User: Which surface of the target does this binder cover? The target is a four helix bundle protein from Paenibacillaceae, and the binder is a 68-residue minibinder.

Target sequence: MSKLDGNERWKSKMLLTEHQEQYEQRNDSKTSRKQPTEEELTMIRDYVLLPHMLSMVQKSIDDIGHHSNLLKQLYVMAGQAVMNKISEDLYGLRRELSRRNIKIINDEQVDLIVYHRFICRGYEDRFGMVRDVMRSEIGIRLAKYVKEIAGKLAAK

Starting binder: SVRRLRREVAELVFEALERGNIDPDVLADFLRFGFMHPEYRSSPDYSEEAEARILRSLLRRLRRSARS

The two are predicted to dock like this:
């Protein structure tokens, strides 16, 4: 079952809004292709979060260097492995965002919110993230990276 | 002290890694706690007593794994 032949159902749904001029711009095939998909929004979010995660892991390695040699050896080895994987994913995100014509332009802070501006195929927008949410999102992602590395270390 | 607990946890982790019998979930929690520690220590939720509780929980889990 198709939704409909061509664009008529899409136009009909959008014409139900009171903002027909905005609807026509969004319903333009070029305009519709300009807005980021849910997947692309996740990529943008990850792209802005992963550098903070790299910095956090690097700082933890530097801070641990003042502890015992045993602790230092473990954290440096594991931390470097985690950072390498994060860097690989960040590089892949940069390439994929570029391929999709998505560019993160800048950031600005307004009190507790960090805003990041992006251009997606000519469509410009921004998203904001409260610092507590950033910390939570970083923690979730870091747990996945660490679990992968820990699994490899424990598999011996 | 908290510093002694950190050292003891790390020593048991290395010992379990050498034996090849570390629980990967315990190792992951230990590593994650270490990597997030600078942020945690700077947060308003940090206290040495709270950290000690976390470290003692890790020690208990590590010692349980070491018996196998």

Model: It covers a largely hydrophobic, mostly helical face, running from the target's loop residues Leu70 and Leu71 across Tyr75 to the helix bearing Gly139, Val146 and Ala154. All structures and effects on binding here are computed predictions, not measurements. Each design makes substitutions in the template, meaning the best binder so far.

User: What does p.Leu17Val do?

Model: Leu17, in the binder's first helix, rests against target Leu74. The substitution is predicted to destabilize the complex, so the starting binder remains the template. Valine still reaches Leu74, but its shorter, beta-branched side chain probably fits less snugly and suits a helix less well.

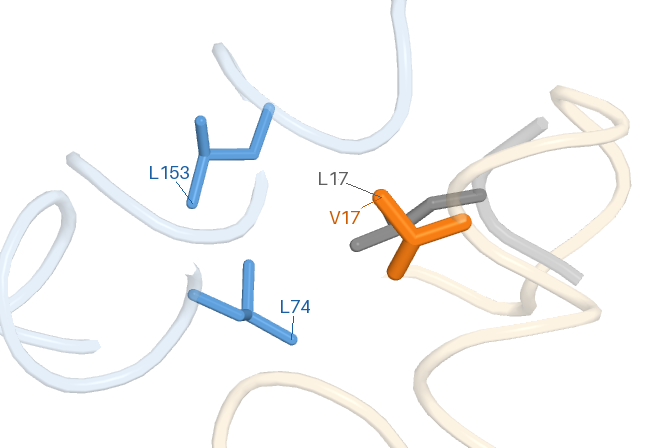
Binder p.Leu17Val beside target Leu74 and Leu153, with the old side chain gray, the new one orange and target residues blue. These views use one predicted model apiece and draw its polar contacts as dashes; only those that persist from model to model count as bonds in the text.

User: And p.Phe35Ala?

Model: Phe35, in the binder's second helix, sits among target Val57, Tyr75, Ala78, Gly79 and Val146. Alanine is predicted to destabilize the complex severely and is dropped. The binder can no longer be placed reliably, plausibly because removing the ring leaves a hydrophobic pocket empty.

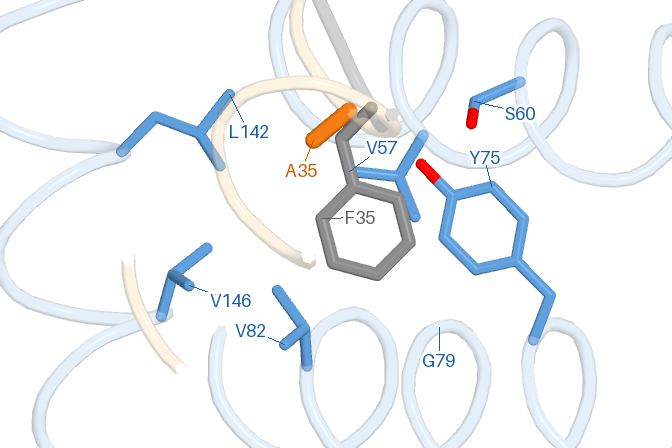
Binder p.Phe35Ala with target Val57, Tyr75, Gly79 and Val146.

User: How does p.Phe14Glu fare?

Model: Phe14, in the binder's first helix, lies against target Leu70, Leu71 and Leu74. This substitution is predicted to stabilize the complex, and the design becomes the template. Glutamate keeps only the Leu71 contact, while binder Ser43 now meets target Arg135. A flexible polar residue may suit this edge better than a bulky ring, though the local contacts do not explain the gain.

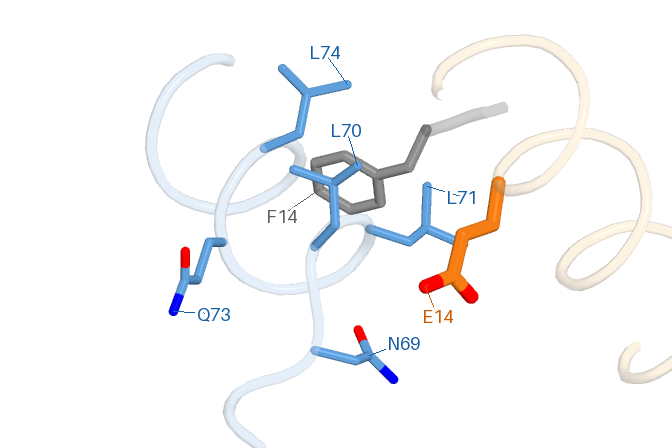
Binder p.Phe14Glu with target Leu70, Leu71 and Leu74.

User: What about p.Gly34Glu?

Model: Gly34, in the binder's second helix, hydrogen bonds through its backbone to target Ser60 and Tyr75. Glutamate is predicted to stabilize the complex and joins Glu14 in the template. It retains those bonds and leans on Tyr75. Elsewhere, binder Glu14 bonds to target Ser68, and binder Asp45 forms a salt bridge with target Arg135 while nearing the like-charged Asp132. Binder Arg32 leaves target Val146, and binder Phe35 loses its backbone bond to Tyr75. A long, unbranched side chain probably helps by covering the tyrosine and supporting the helix better than glycine.

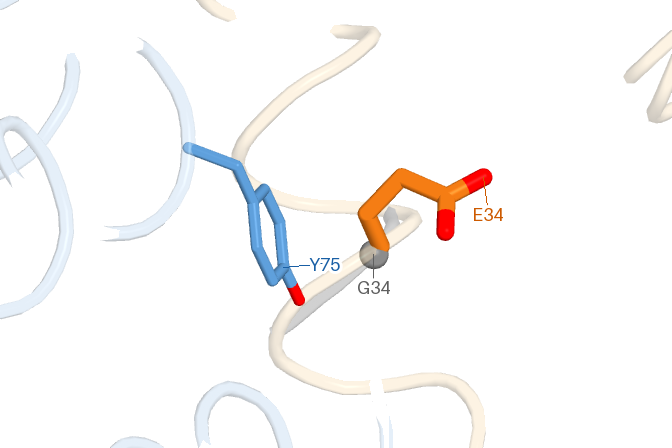
Binder p.Gly34Glu beside target Tyr75.

User: What happens with p.Leu27Ile?

Model: Leu27, in the binder's second helix, contacts target Ala150. The swap is predicted to destabilize the complex, so leucine stays. Isoleucine touches both Ala150 and target Leu153, so lost contact is not the explanation. Branching next to the backbone may sit less comfortably in this helix.

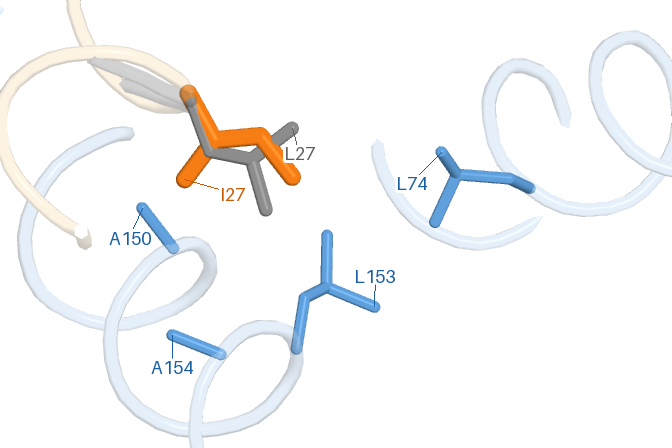
Binder p.Leu27Ile with target Leu74, Ala150, Leu153 and Ala154.

User: And p.Glu34Leu?

Model: Binder Glu34 lies against target Tyr75, with backbone bonds to that residue and Ser60. Leucine is predicted to destabilize the complex greatly, and the template is unchanged. The local contacts survive, but the first helix changes partners: binder Val13 and Glu14 meet target Leu71, while binder Glu14 and Glu18 release target Ser68 and Leu70, respectively. Leucine's branched shape may shift how the binder sits.

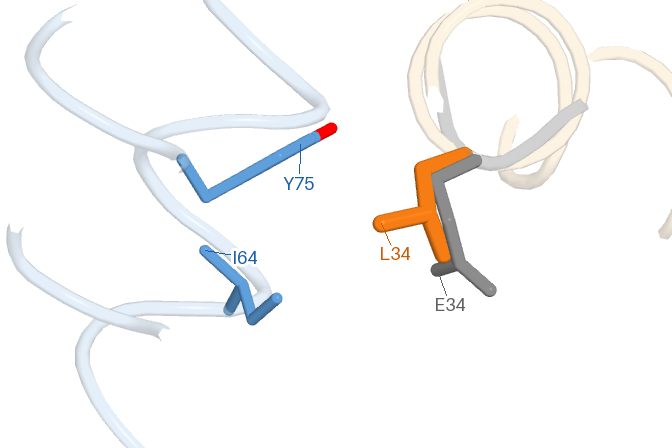
Binder p.Glu34Leu with target Ile64 and Tyr75.

User: What does p.Glu18Tyr/p.Ala28Trp do?

Model: Binder Glu18, in the first helix, touches target Leu70, and binder Ala28, in the second, touches target Val146. Together the substitutions are predicted to destabilize the complex sharply, and neither is kept. No dependable binding arrangement emerges. Tryptophan may be too large for alanine's space, but its effect cannot be separated from the tyrosine's.

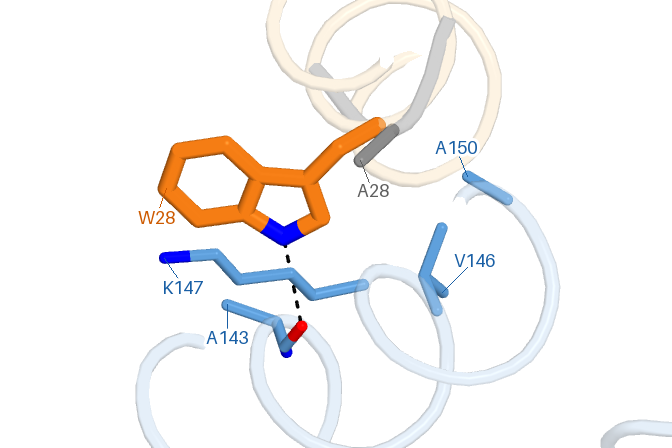
Binder p.Ala28Trp with target Ala143, Val146, Lys147 and Ala150.

User: How about p.Pro24Met/p.Phe35Val?

Model: Pro24, early in the binder's second helix, meets target Ala154, while binder Phe35 fills the pocket between target Val57, Tyr75 and Val146. A large destabilization is predicted, so the template stands. The binder's position is too uncertain to assign contacts. Losing the ring is a likely cause, given the alanine result, although replacing the proline may contribute.

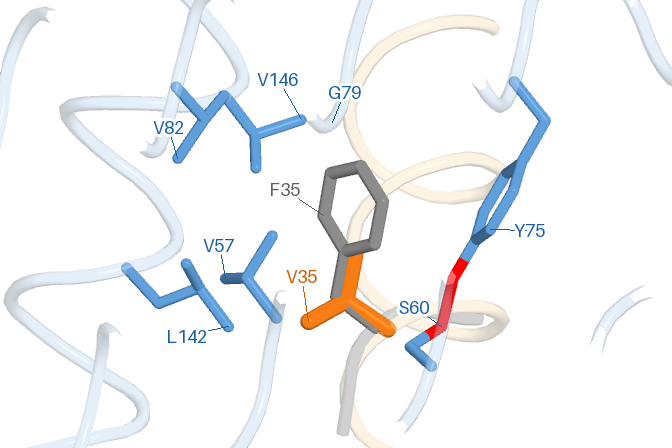
Binder p.Phe35Val with target Val57, Tyr75, Gly79 and Val146.

User: And p.Arg32Phe/p.Leu59Ala?

Model: Arg32, in the binder's second helix, lies against target Gly139 and Ala143 and hydrogen bonds to the Gly139 backbone. Binder Leu59, in the third helix, has no consistent target partner. Predicted stability is about the same, and the pair is not adopted. Phenylalanine loses the hydrogen bond but keeps the packing and adds target Leu142, perhaps an even trade. Binder Ala59 stays out of contact.

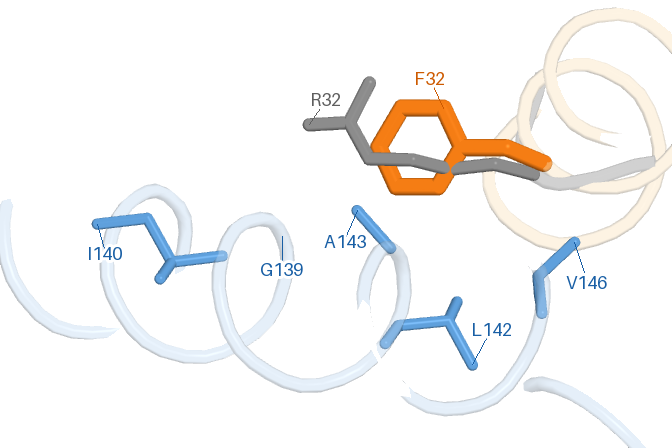
Binder p.Arg32Phe with target Gly139, Leu142 and Ala143.

User: What comes of p.Phe35Leu?

Model: The ring of binder Phe35 spans target Val57, Tyr75, Ala78, Gly79 and Val146. Leucine is predicted to destabilize the complex, so phenylalanine remains. Of those partners it keeps only Tyr75, while adding a backbone bond to target Ser60, and binder Glu14 picks up target Leu71. Hydrophobicity alone seems insufficient, and the pocket probably needs the ring's size and flat shape.

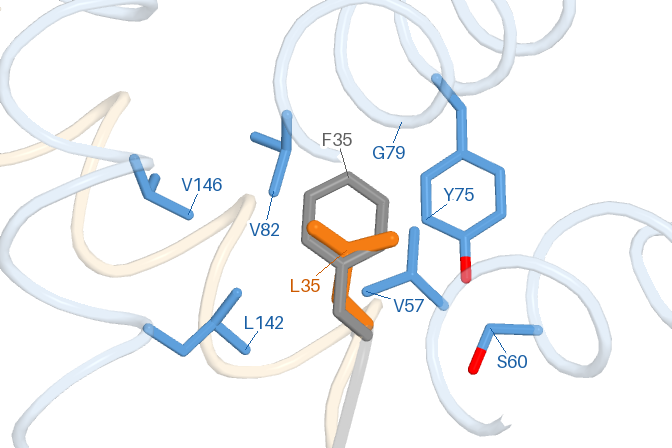
Binder p.Phe35Leu with target Val57, Ser60, Tyr75 and Val146.

User: What about p.Ala10Ser?

Model: Ala10, in the binder's first helix, only grazes target His67 and Leu71. The substitution is predicted to leave stability essentially unchanged and is not carried forward. Serine brushes the same residues, suggesting that a small hydroxyl has little to gain or disturb at this fringe.

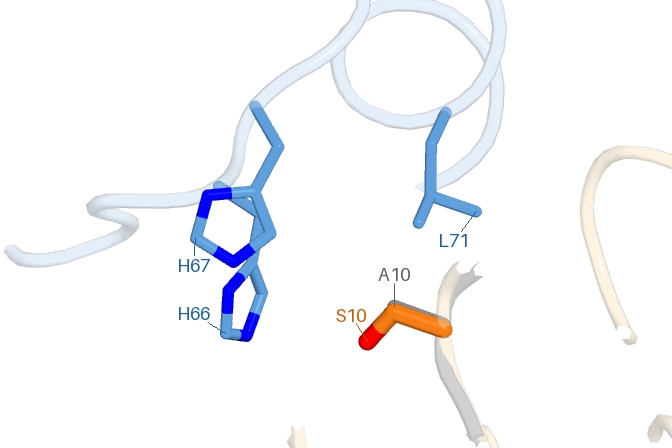
Binder p.Ala10Ser with target His66, His67 and Leu71.

User: How does p.Glu34Asp/p.Met36Val fare?

Model: Binder Glu34 rests on target Tyr75, and Met36, in the same binder helix, reaches target Met56, Gly139 and Leu142. This design is predicted to destabilize the complex strongly and is set aside. Aspartate still touches and hydrogen bonds to Tyr75, but valine only skims Met56 and Leu142. Among other shifts, binder Leu31 loses target Val146 and binder Glu14 loses target Ser68. Both replacements are shorter and less favorable in helices, so either could be responsible.

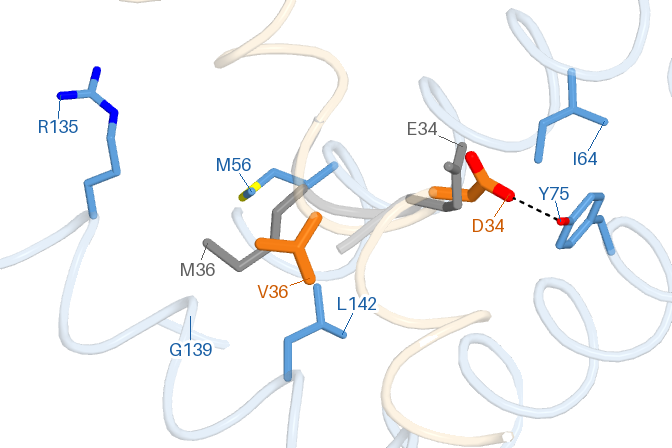
Binder p.Glu34Asp/p.Met36Val with target Met56, Tyr75, Gly139 and Leu142.

User: And p.Glu14Lys/p.Arg32Gln?

Model: Binder Glu14 hydrogen bonds to target Ser68, while binder Arg32 bonds to the target's Gly139 backbone and touches Ala143. The pair is predicted to stabilize the complex, and both enter the template. Lysine lies against target Leu71, and glutamine bonds to the backbones of target Gly139 and Ala143 while contacting Leu142 and Ala143. Binder Val13 and Ala28 gain target Leu71 and Lys147, respectively, whereas binder Glu18 loses target Leu70 and binder Asp45 loses its salt bridge. Glutamine's amide may suit the backbone exposed by these small target residues, but neither substitution can be credited alone.

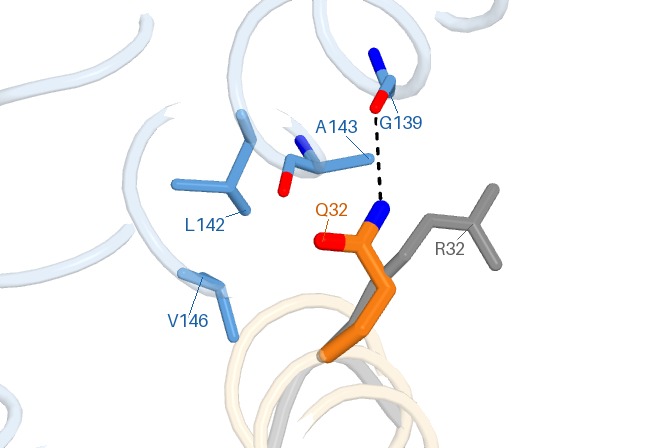
Binder p.Arg32Gln with target Gly139, Leu142 and Ala143, the old binder overlaid on the new pose.

User: What does p.His37Leu do?

Model: His37, in the binder's second helix, makes no lasting contact with the target. The prediction shows no clear change in stability, so histidine stays. Leucine finds no partner either, which probably explains the indifference, although binder Arg6 gains a hydrogen bond to target His67.

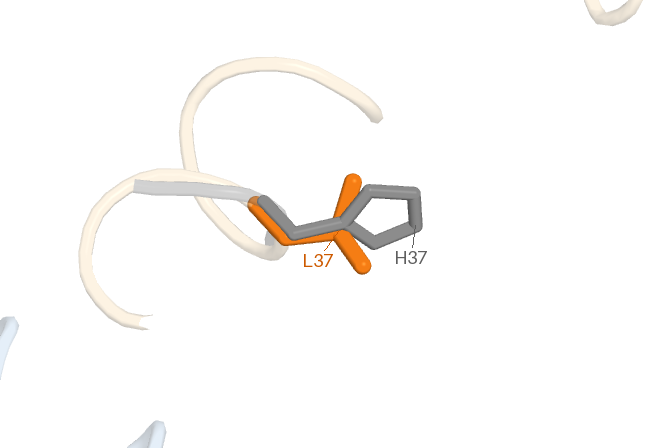
Binder p.His37Leu, with no target residue near enough to be drawn.

User: How about p.Phe30Tyr?

Model: Phe30, in the binder's second helix, leans on target Leu71. Tyrosine is predicted to be roughly neutral, leaving the template as it is. It keeps that contact, presumably because the ring does the same job. Binder Phe35 gains a backbone bond to target Tyr75, and binder Ser43 parts from target Arg135.

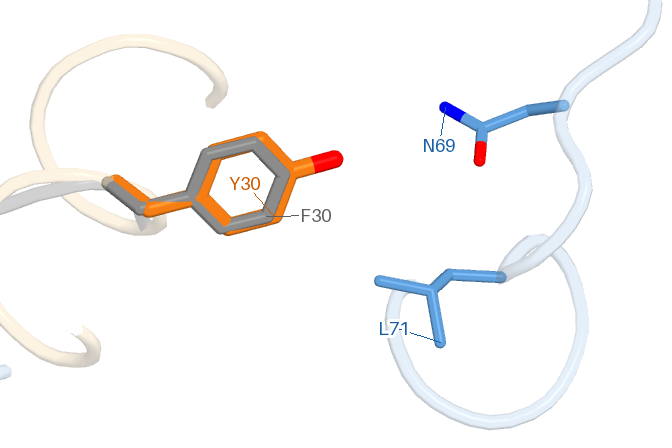
Binder p.Phe30Tyr with target Asn69 and Leu71.

User: What happens with p.Glu34Met/p.Asp45Leu?

Model: Binder Glu34 touches target Tyr75 and bonds through its backbone to target Ser60. Asp45, in a binder loop, now has no regular partner. The complex is predicted to be about as stable as before, and neither substitution is retained. Methionine preserves those contacts, and both it and binder Phe35 gain backbone bonds to Tyr75. Binder Leu45 stays unengaged, and binder Ser43 loses target Arg135. Unless the two effects cancel, a long, unbranched shape seems to matter more than charge at position 34.

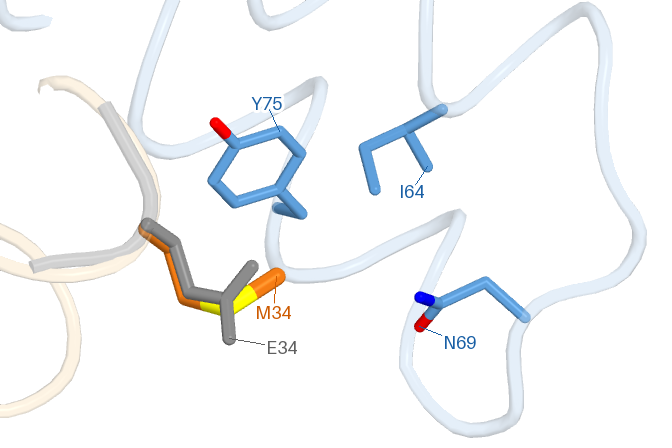
Binder p.Glu34Met with target Ile64, Asn69 and Tyr75.

User: And p.Gln32Tyr/p.Pro44Trp?

Model: Binder Gln32 hydrogen bonds to the target backbone at Gly139 and Ala143, while Pro44, in a binder loop, lightly brushes target Asp132 and Arg135. These substitutions are predicted to destabilize the complex, so the template holds. Tyrosine covers target Gly139, Leu142 and Ala143 without the hydrogen bonds, tryptophan finds no steady partner, and binder Ser43 loses Arg135. The missing bonds are a plausible cause, though the loop substitution may share the cost.

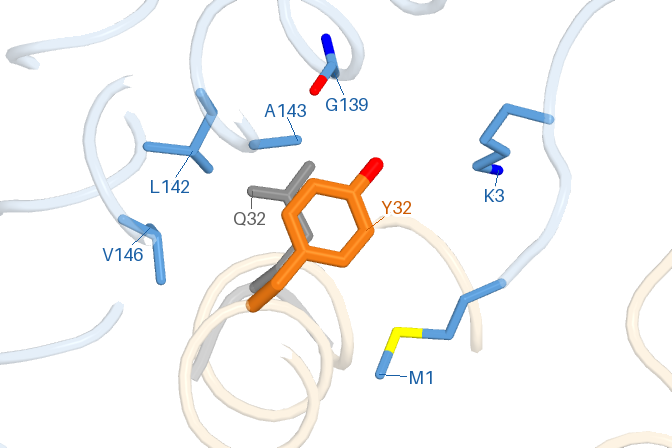
Binder p.Gln32Tyr with target Gly139, Leu142, Ala143 and Val146.

User: Which design is best overall?

Model: It is the template carrying p.Phe14Lys/p.Arg32Gln/p.Gly34Glu relative to the start. Its complex is predicted to be far more stable than the starting one, with a confidently modelled interface.

Final binder: SVRRLRREVAELVKEALERGNIDPDVLADFLQFEFMHPEYRSSPDYSEEAEARILRSLLRRLRRSARS

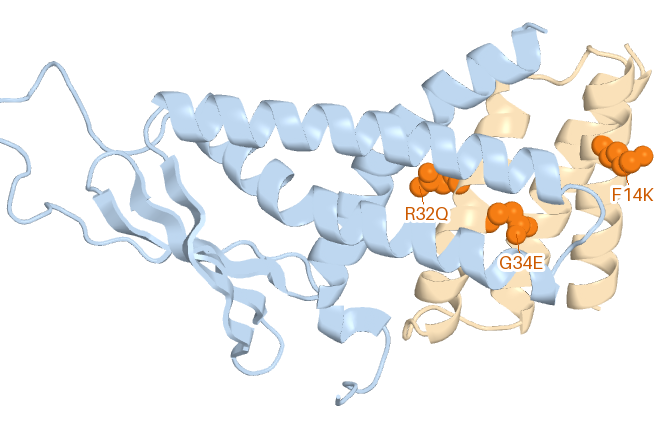
The final complex, with the target pale blue, the binder pale orange and side chains that differ from the start as orange spheres.

User: What does this target want from a binder?

Model: The predictions favor a helix anchored by phenylalanine at binder position 35, in the pocket lined by target Val57, Ala78, Gly79 and Val146. Beside it, position 34 favors a long, unbranched side chain against target Tyr75, with glutamate preferred to glycine and methionine apparently tolerated. Leucines suit binder positions 17 and 27, facing target Leu74 and Ala150. Position 14 favors a flexible polar residue over phenylalanine. Evidence from paired substitutions, which is less certain, supports glutamine at 32 to bond with the target backbone, methionine at 36 and a small residue at 28.

The predictions argue against shrinking binder Phe35, placing leucine at 34 or using beta-branched residues at 17 and 27. They also offer no clear reward for adding hydrophobic side chains at positions such as 37 and 45, where they do not engage the target.